The target was a bacterial cobalt transporter: MHVTNEDHSHCGCCHDHGHEHEHMHDHEHNEHAHGEQSMDEDTAVLAYMLDHNKHHAQELAVIAKHLREQGKEDAAAQVERGVEDFEKGNMRLSIALSLLK

The starting binder was an antibody Fv: VH: EVQLVESGGGLVQPGGSLRLSCAASGFTFRKFDMHWVRQSPGKGLEWVARIFARYGTTRYADSVKGRFTISADTSKNTAYLQMNSLRAEDTAIYYCSRESSYYLLSLEYWGQGTLVTVSS VL: DIQMTQSPILLSASVGDRVTITCRASQDDDSVLAWYQQRTNGSPRLLIYSFTTLQSGVPSRFSGSRSGTDFTLTISSLQPEDIADYYCQQASVLGSTFGAGTKVEIK

Here is the predicted structure of the unmutated complex.
Amino acid sequence: MHVTNEDHSHCGCCHDHGHEHEHMHDHEHNEHAHGEQSMDEDTAVLAYMLDHNKHHAQELAVIAKHLREQGKEDAAAQVERGVEDFEKGNMRLSIALSLLK
Amino acid sequence: EVQLVESGGGLVQPGGSLRLSCAASGFTFRKFDMHWVRQSPGKGLEWVARIFARYGTTRYADSVKGRFTISADTSKNTAYLQMNSLRAEDTAIYYCSRESSYYLLSLEYWGQGTLVTVSS
Amino acid sequence: DIQMTQSPILLSASVGDRVTITCRASQDDDSVLAWYQQRTNGSPRLLIYSFTTLQSGVPSRFSGSRSGTDFTLTISSLQPEDIADYYCQQASVLGSTFGAGTKVEIK
């Protein structure tokens, strides 16, 4: 499944903002997860979120590098601290994944 | 099969430079953190540097900051360690290693190592 | 200024013995601990990660445990192929420190 929700960029994200019909299954999926299937699904979502969070943290690290290259050292330092905090948070999620194994 | 093959080690004089390579195969290189770890009789295992290949973002051990540069070329699936201003205490076997994507900060795969000797 | 104390430096035991290697790590709530095996002329191999979790493919005779900042690698029944050096690693997002190593040999 997947691919190309952006292929339909004219989808209504711009006009309705209440385009939440496709999220109802996701919302109910998260809210109605039960038992063994719930734990497997939560583990899969956690692993997915960890992967995405790793990429976001490194995107911020790239921003910090560019800020330093521009001589904006105080702002870069704050972004660098934020990256460290996100990386520590990601480490916690990684430990949680190891416990669910 | 994941494989990591280091190369570029050798004998170099103090103050000299050397560039190490870590050729990677069997995985999607740009998605992983790559590390250099060195081993010497005097200091044992010592972490040196890491890079997240896709973004080129790096961290270094204090002992090598300003002298060593880790880099990656995702088109060649290769990580590099440029070592400048080399000192006798940099003599070691240099390993590259791949961090786990899910179990962070654990070094799941290691290459065979390449020897760097810094001597007059 | 993180310091790792790993003990013993040398461990001689017989096949079948239970052996225990200990690392005392610095107190750091934002770190994890891992254990590695390195055979003669070989590269390090991950055994235990995230304090106590066994790496895939590692025999179940290996286990890790934790009490505060004291971490233990246990081999429940030592085998000839377990002759190696063993290292602990305290790792954070800022960097890592390894223990000095424990040489395990069969007497």

The site was mainly helical. The heavy chain (HC) laid CDR-H2 over target H55, Q58 and V62 and reached toward S94 and L97 with CDR-H3, while the light chain (LC) covered M91, I95 and their charged neighbours. Numbering is sequential along each chain; binder residues carry HC or LC, and unprefixed residues are the target's. All structures and binding outcomes here were computed, and none was measured.

The first step, HC Y102F in CDR-H3, left predicted affinity about the same. Either ring lay against A47 and L97, with the backbone hydrogen-bonded to S94, so the hydroxyl seemed dispensable. The starting design remained the reference, the running best on which each step was built.

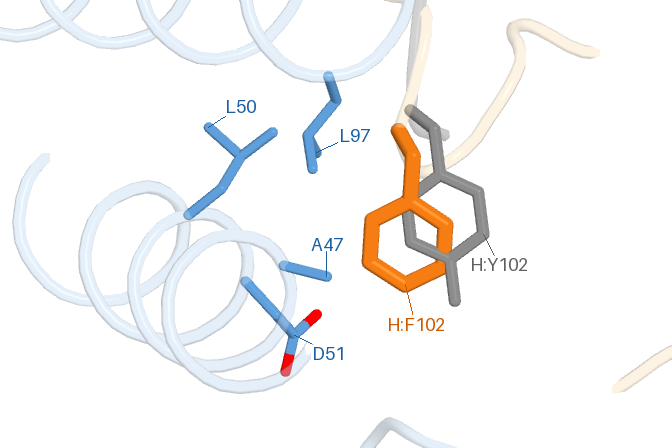
HC Y102F near target A47, L50, D51 and L97, with the old side chain gray, the new one orange and target residues blue. Throughout, dashed lines are the polar contacts of just the one model drawn; only those that persist from model to model count as bonds in the text.

With HC L105Y in CDR-H3 and LC S31L in CDR-L1, predicted binding was stronger. The tyrosine rested on M91 as the leucine had, while LC L31 brushed I95 as well as M91. More nonpolar surface over this patch may have outweighed the loss of the salt bridge from HC R50 to E87, though neither edit was tested alone. Both entered the reference.

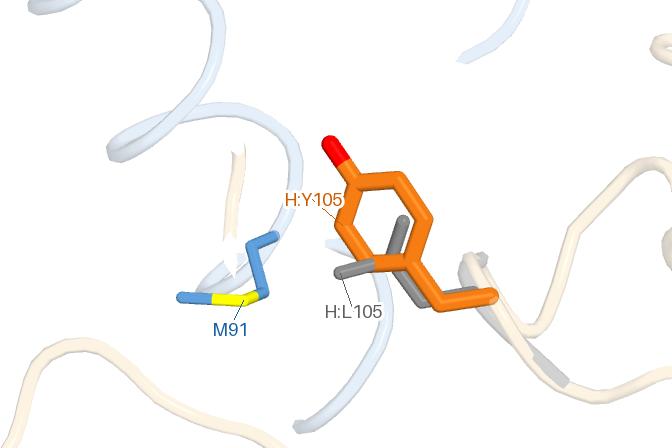
HC L105Y beside target M91, with the old binder superposed on the new pose.

Pairing HC S101A in CDR-H3 with LC D29L in CDR-L1 made predicted affinity fall sharply. The backbone hydrogen bond from HC S101 to K54 dwindled to a glancing contact, and leucine could not replace the salt bridge from LC D29 to R92. The binder also shifted, and LC D30 lost its hold on K88. Lost charge pairing was a plausible cause, and both edits were dropped.

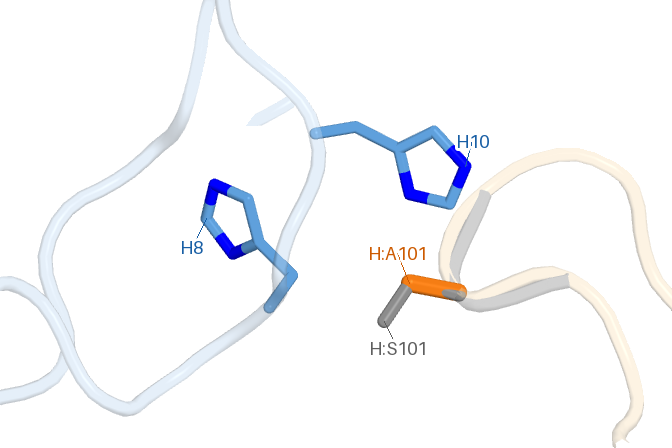
HC S101A with target H8 and H10, the old binder overlaid on the new pose.

HC F52Y in CDR-H2, together with HC S101K, strengthened the modelled interaction. The ring stayed against Q58, and the tyrosine added a hydrogen bond to H55. The lysine only grazed D51, and the backbone bond to K54 disappeared. A hydroxyl suits a histidine neighbour, but the two contributions could not be separated. The pair was carried forward.

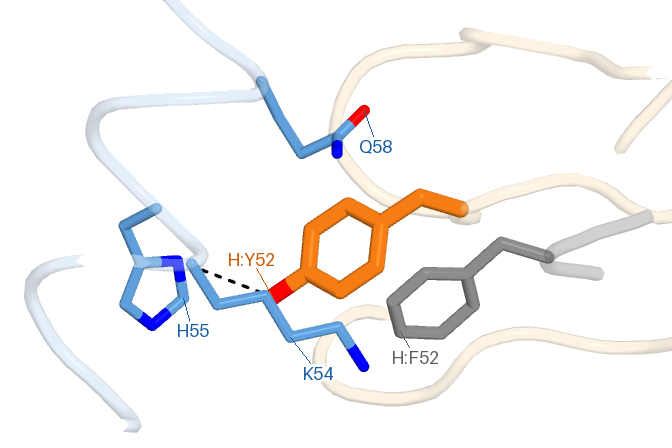
HC F52Y among target K54, H55 and Q58.

Predicted binding was weaker after LC V93S and LC L94R in CDR-L3. The valine had leaned on E87 and K88; serine hydrogen-bonded to E87 but left K88. The arginine found no stable partner where leucine had skimmed E84. Nearby, LC D29 and LC D30 lost their salt bridges to R92 and K88, respectively, suggesting a disturbance that spread into CDR-L1. Neither edit was kept.

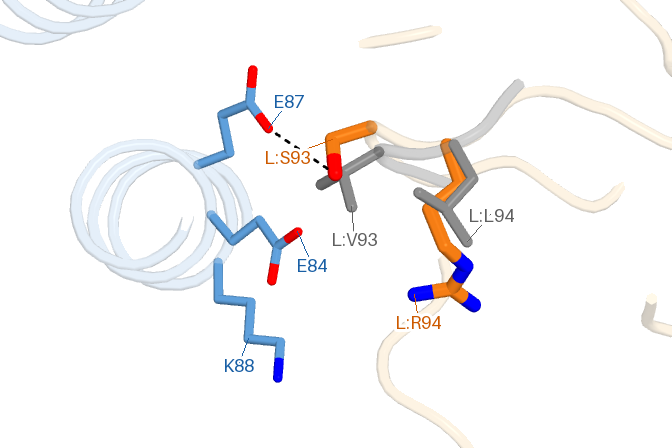
LC V93S and LC L94R with target E84, E87 and K88.

HC Y55L, alone in CDR-H2, raised predicted affinity. The tyrosine had contacted Q58, E59 and V62, and leucine retained these while also settling against H55. The smaller, branched side chain probably fitted this helical surface more closely. It became part of the reference.

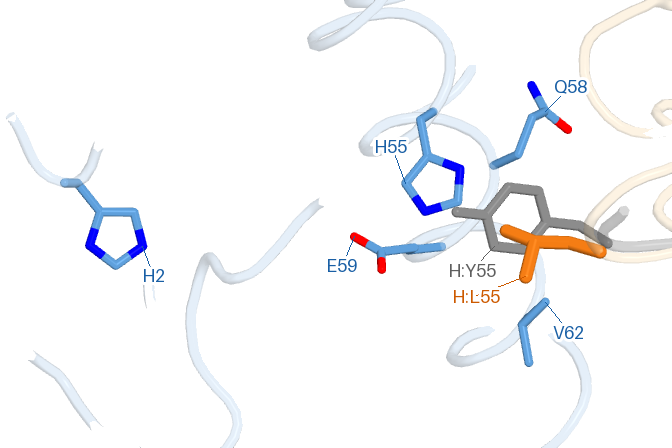
HC Y55L against target H55, Q58, E59 and V62.

LC T53E in CDR-L2 made little difference to predicted binding. Threonine had only skirted S98 and K101, whereas glutamate formed a salt bridge with K101, against which framework residue LC Y49 now also rested. An ion pair at the end of the target chain may scarcely repay the cost of shedding water. The threonine stayed.

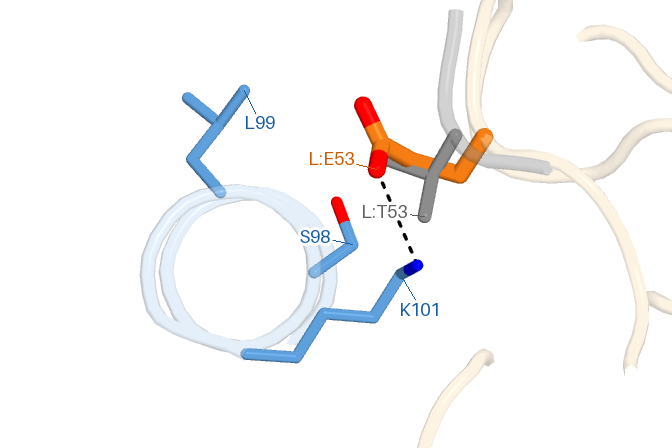
LC T53E near target S98, L99 and K101.

HC Y102F was tried again on the updated reference, and predicted affinity held level. Phenylalanine preserved the contacts with A47, L97 and S94 and also met H32 and A33. Those additions apparently offered little, and the edit was set aside.

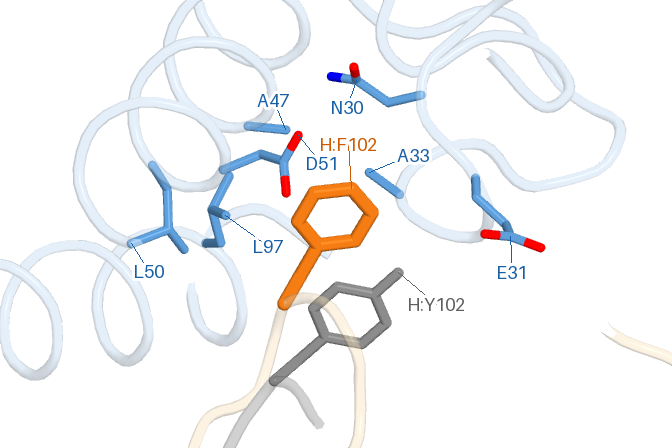
HC Y102F with target A33, A47, L50, D51 and L97.

The modelled interaction got weaker when the reversion HC L55Y was combined with HC Y102I. The restored tyrosine covered the same residues as leucine and hydrogen-bonded to H55, but HC Y52 lost its grip on that histidine. Isoleucine kept S94 and L97 without reaching A47. Either loss could have mattered, despite a new hydrogen bond from LC S50 to S98. The reference was unchanged.

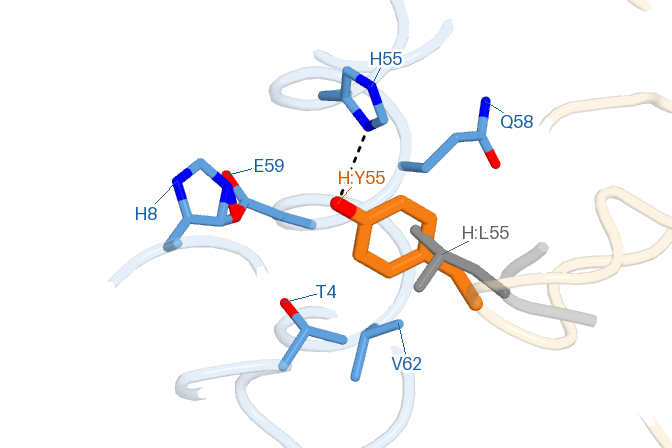
HC L55Y beside target H55, Q58, E59 and V62.

HC T57K in CDR-H2 caused a large fall in predicted affinity. Lysine still lay along Q58 and A61 and even gained a salt bridge to E87, but the threonine's hydrogen bond to Q58 was gone, and HC L55 came away from H55. A short hydrogen-bonding side chain seemed to seat this loop better than a long charged one, so threonine was retained.

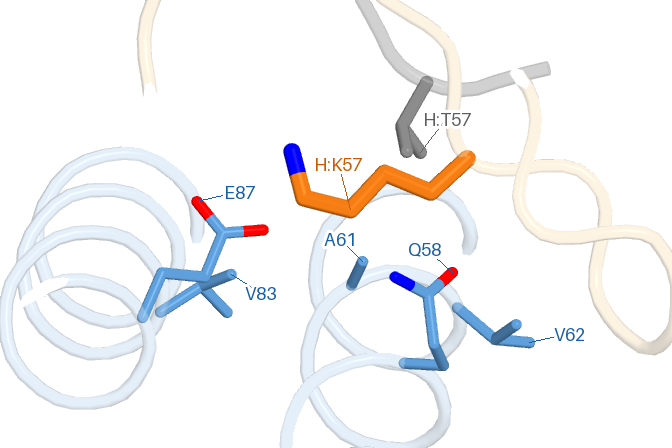
HC T57K among target Q58, A61, V62 and E87.

LC D29L with LC V32Y, both in CDR-L1, gave weaker predicted binding. The salt bridge from LC D29 to R92 vanished again. Valine had nestled against M91 and I95, whereas the bulkier tyrosine made only marginal contact with M91, perhaps for lack of room. LC L31 gained contact with M91 and R92, but LC D30 slipped off K88. The pair was discarded.

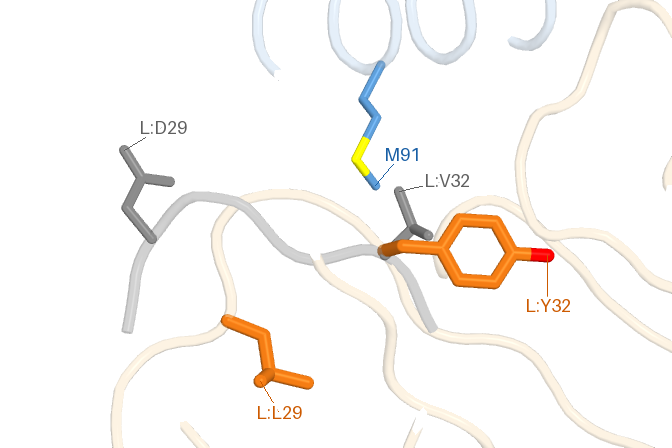
LC V32Y and LC D29L with target M91, the old binder superposed on the new pose.

After HC Y52S and the CDR-L1 edit LC D30N, predicted affinity fell. Serine hydrogen-bonded to Q58 but gave up the tyrosine's contact with H55; HC L55 also lost H55, and HC T57 lost its bond to Q58. The neutral asparagine stayed against K88 without the aspartate's salt bridge to R92. This step alone could not apportion the loss, and neither edit was kept.

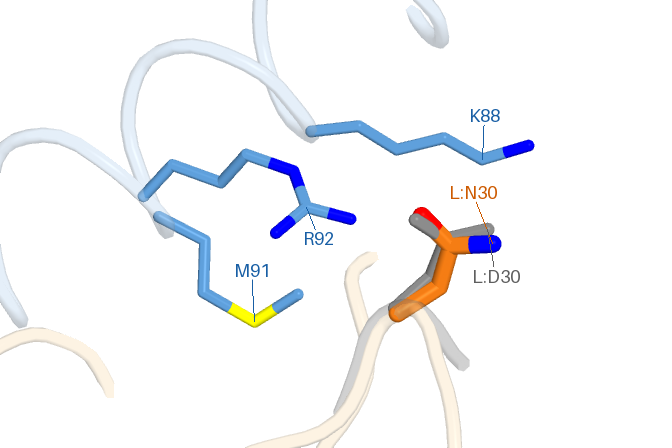
LC D30N near target K88, M91 and R92.

HC D33T in CDR-H1 and LC S50N in CDR-L2 left the modelled interaction much as it was. Threonine forfeited the aspartate's salt bridge to K54. Asparagine, replacing a serine that hardly reached S98, hydrogen-bonded to S94 and S98 and lay against I95. HC R59 also gained a salt bridge to E84, and HC K101 a backbone bond to K54. Gains and losses may have cancelled, and the reference stood.

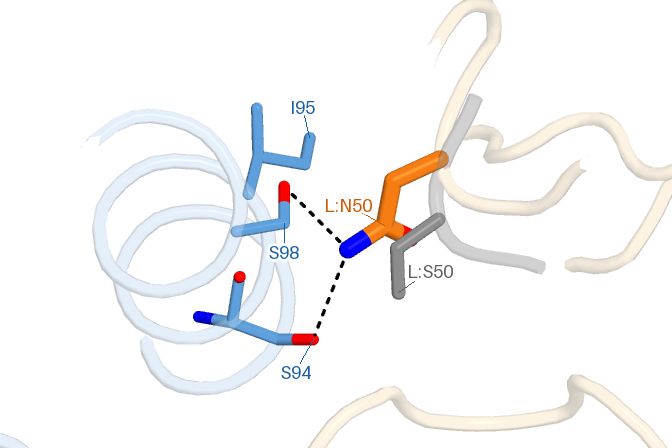
LC S50N alongside target S94, I95 and S98.

Combining HC R30S in CDR-H1 with LC F51L in CDR-L2 weakened predicted binding. Neither HC R30 nor its replacement engaged the target consistently. LC F51 had covered I95, and leucine lost that contact, although LC V93 picked up M91. Uncovering I95 was the likelier explanation, but it was not isolated. Both edits were dropped.

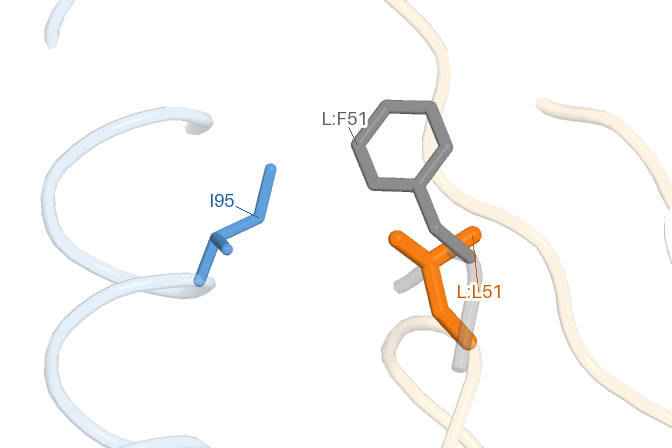
LC F51L beside target I95.

When HC R30S was paired with HC D33E instead, predicted affinity hardly moved. The serine again had no lasting contact. The longer glutamate reduced the K54 salt bridge to a light touch, while HC K101 gained a backbone bond to K54, possibly compensating. The edits were not adopted, but the result pointed further toward LC F51L as the liability in the preceding step.

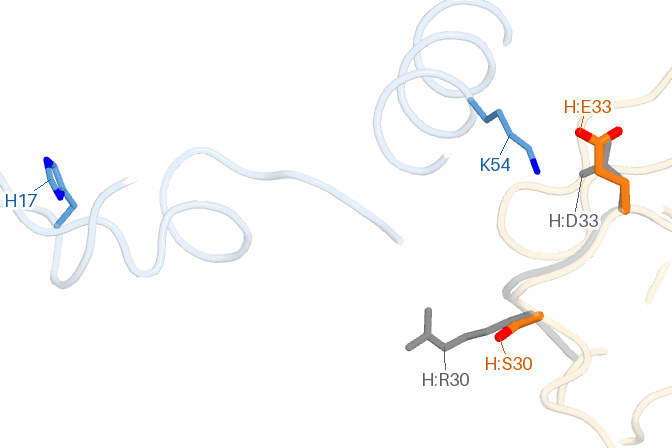
HC D33E and HC R30S with target H17 and K54.

LC D30N on its own left predicted binding essentially unchanged. Contact with K88 survived and the R92 salt bridge was lost, so this charge appeared expendable, perhaps because LC D29 also paired with R92. By inference, HC Y52S accounted for most of the decline when the two were combined. The reference kept its aspartate.

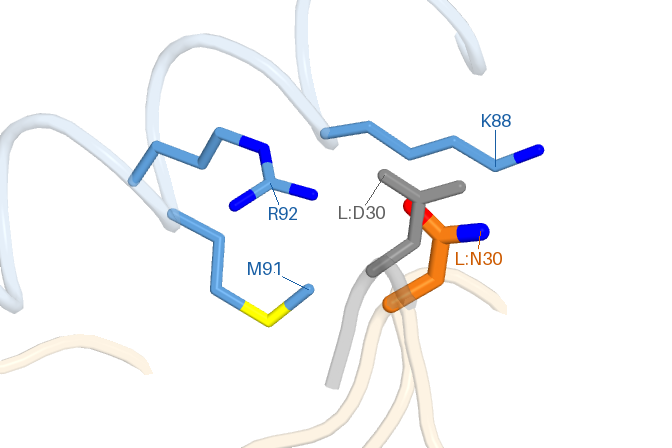
LC D30N with target K88, M91 and R92.

The best design overall carried HC F52Y, HC Y55L, HC S101K, HC L105Y and LC S31L. Its interface was modelled with confidence, and its predicted binding was far stronger than at the start.

Its sequence was: VH: EVQLVESGGGLVQPGGSLRLSCAASGFTFRKFDMHWVRQSPGKGLEWVARIYARLGTTRYADSVKGRFTISADTSKNTAYLQMNSLRAEDTAIYYCSRESKYYLYSLEYWGQGTLVTVSS VL: DIQMTQSPILLSASVGDRVTITCRASQDDDLVLAWYQQRTNGSPRLLIYSFTTLQSGVPSRFSGSRSGTDFTLTISSLQPEDIADYYCQQASVLGSTFGAGTKVEIK

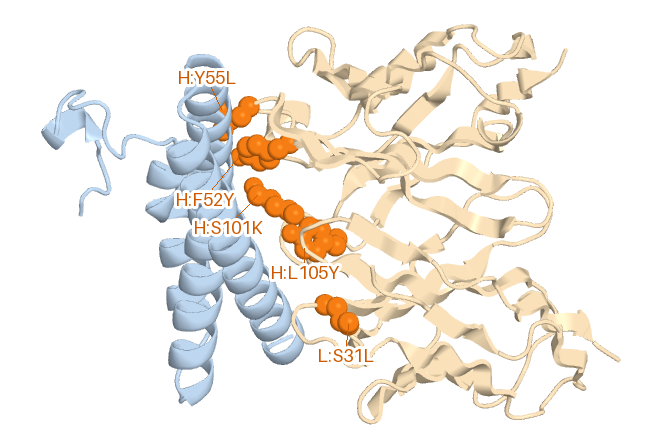
The whole final complex, with the target pale blue, the binder pale orange and side chains that differ from the start as orange spheres.

The predictions favored a close fit of CDR-H2 around H55 and Q58: a hydrogen-bonding aromatic at HC 52, leucine over tyrosine at HC 55, and a small polar threonine at HC 57. In CDR-H3, either tyrosine or phenylalanine served at HC 102 to span A47 and L97, while its backbone and that of HC L104 bonded to S94. The M91 and I95 patch suited nonpolar cover from HC Y105, compact LC V32 and aromatic LC F51. Along the charged edge, the favored designs kept an acid at LC 29 facing R92 and valine at LC 93 against E87 and K88, although these were only varied alongside other edits.

The predictions argued against lysine at HC 57, against shrinking HC 52, and against combinations that uncovered I95 or removed the LC 29 charge. New salt bridges alone brought no predicted gain, so preserving the close packing and hydrogen bonds appeared to matter more than adding ion pairs.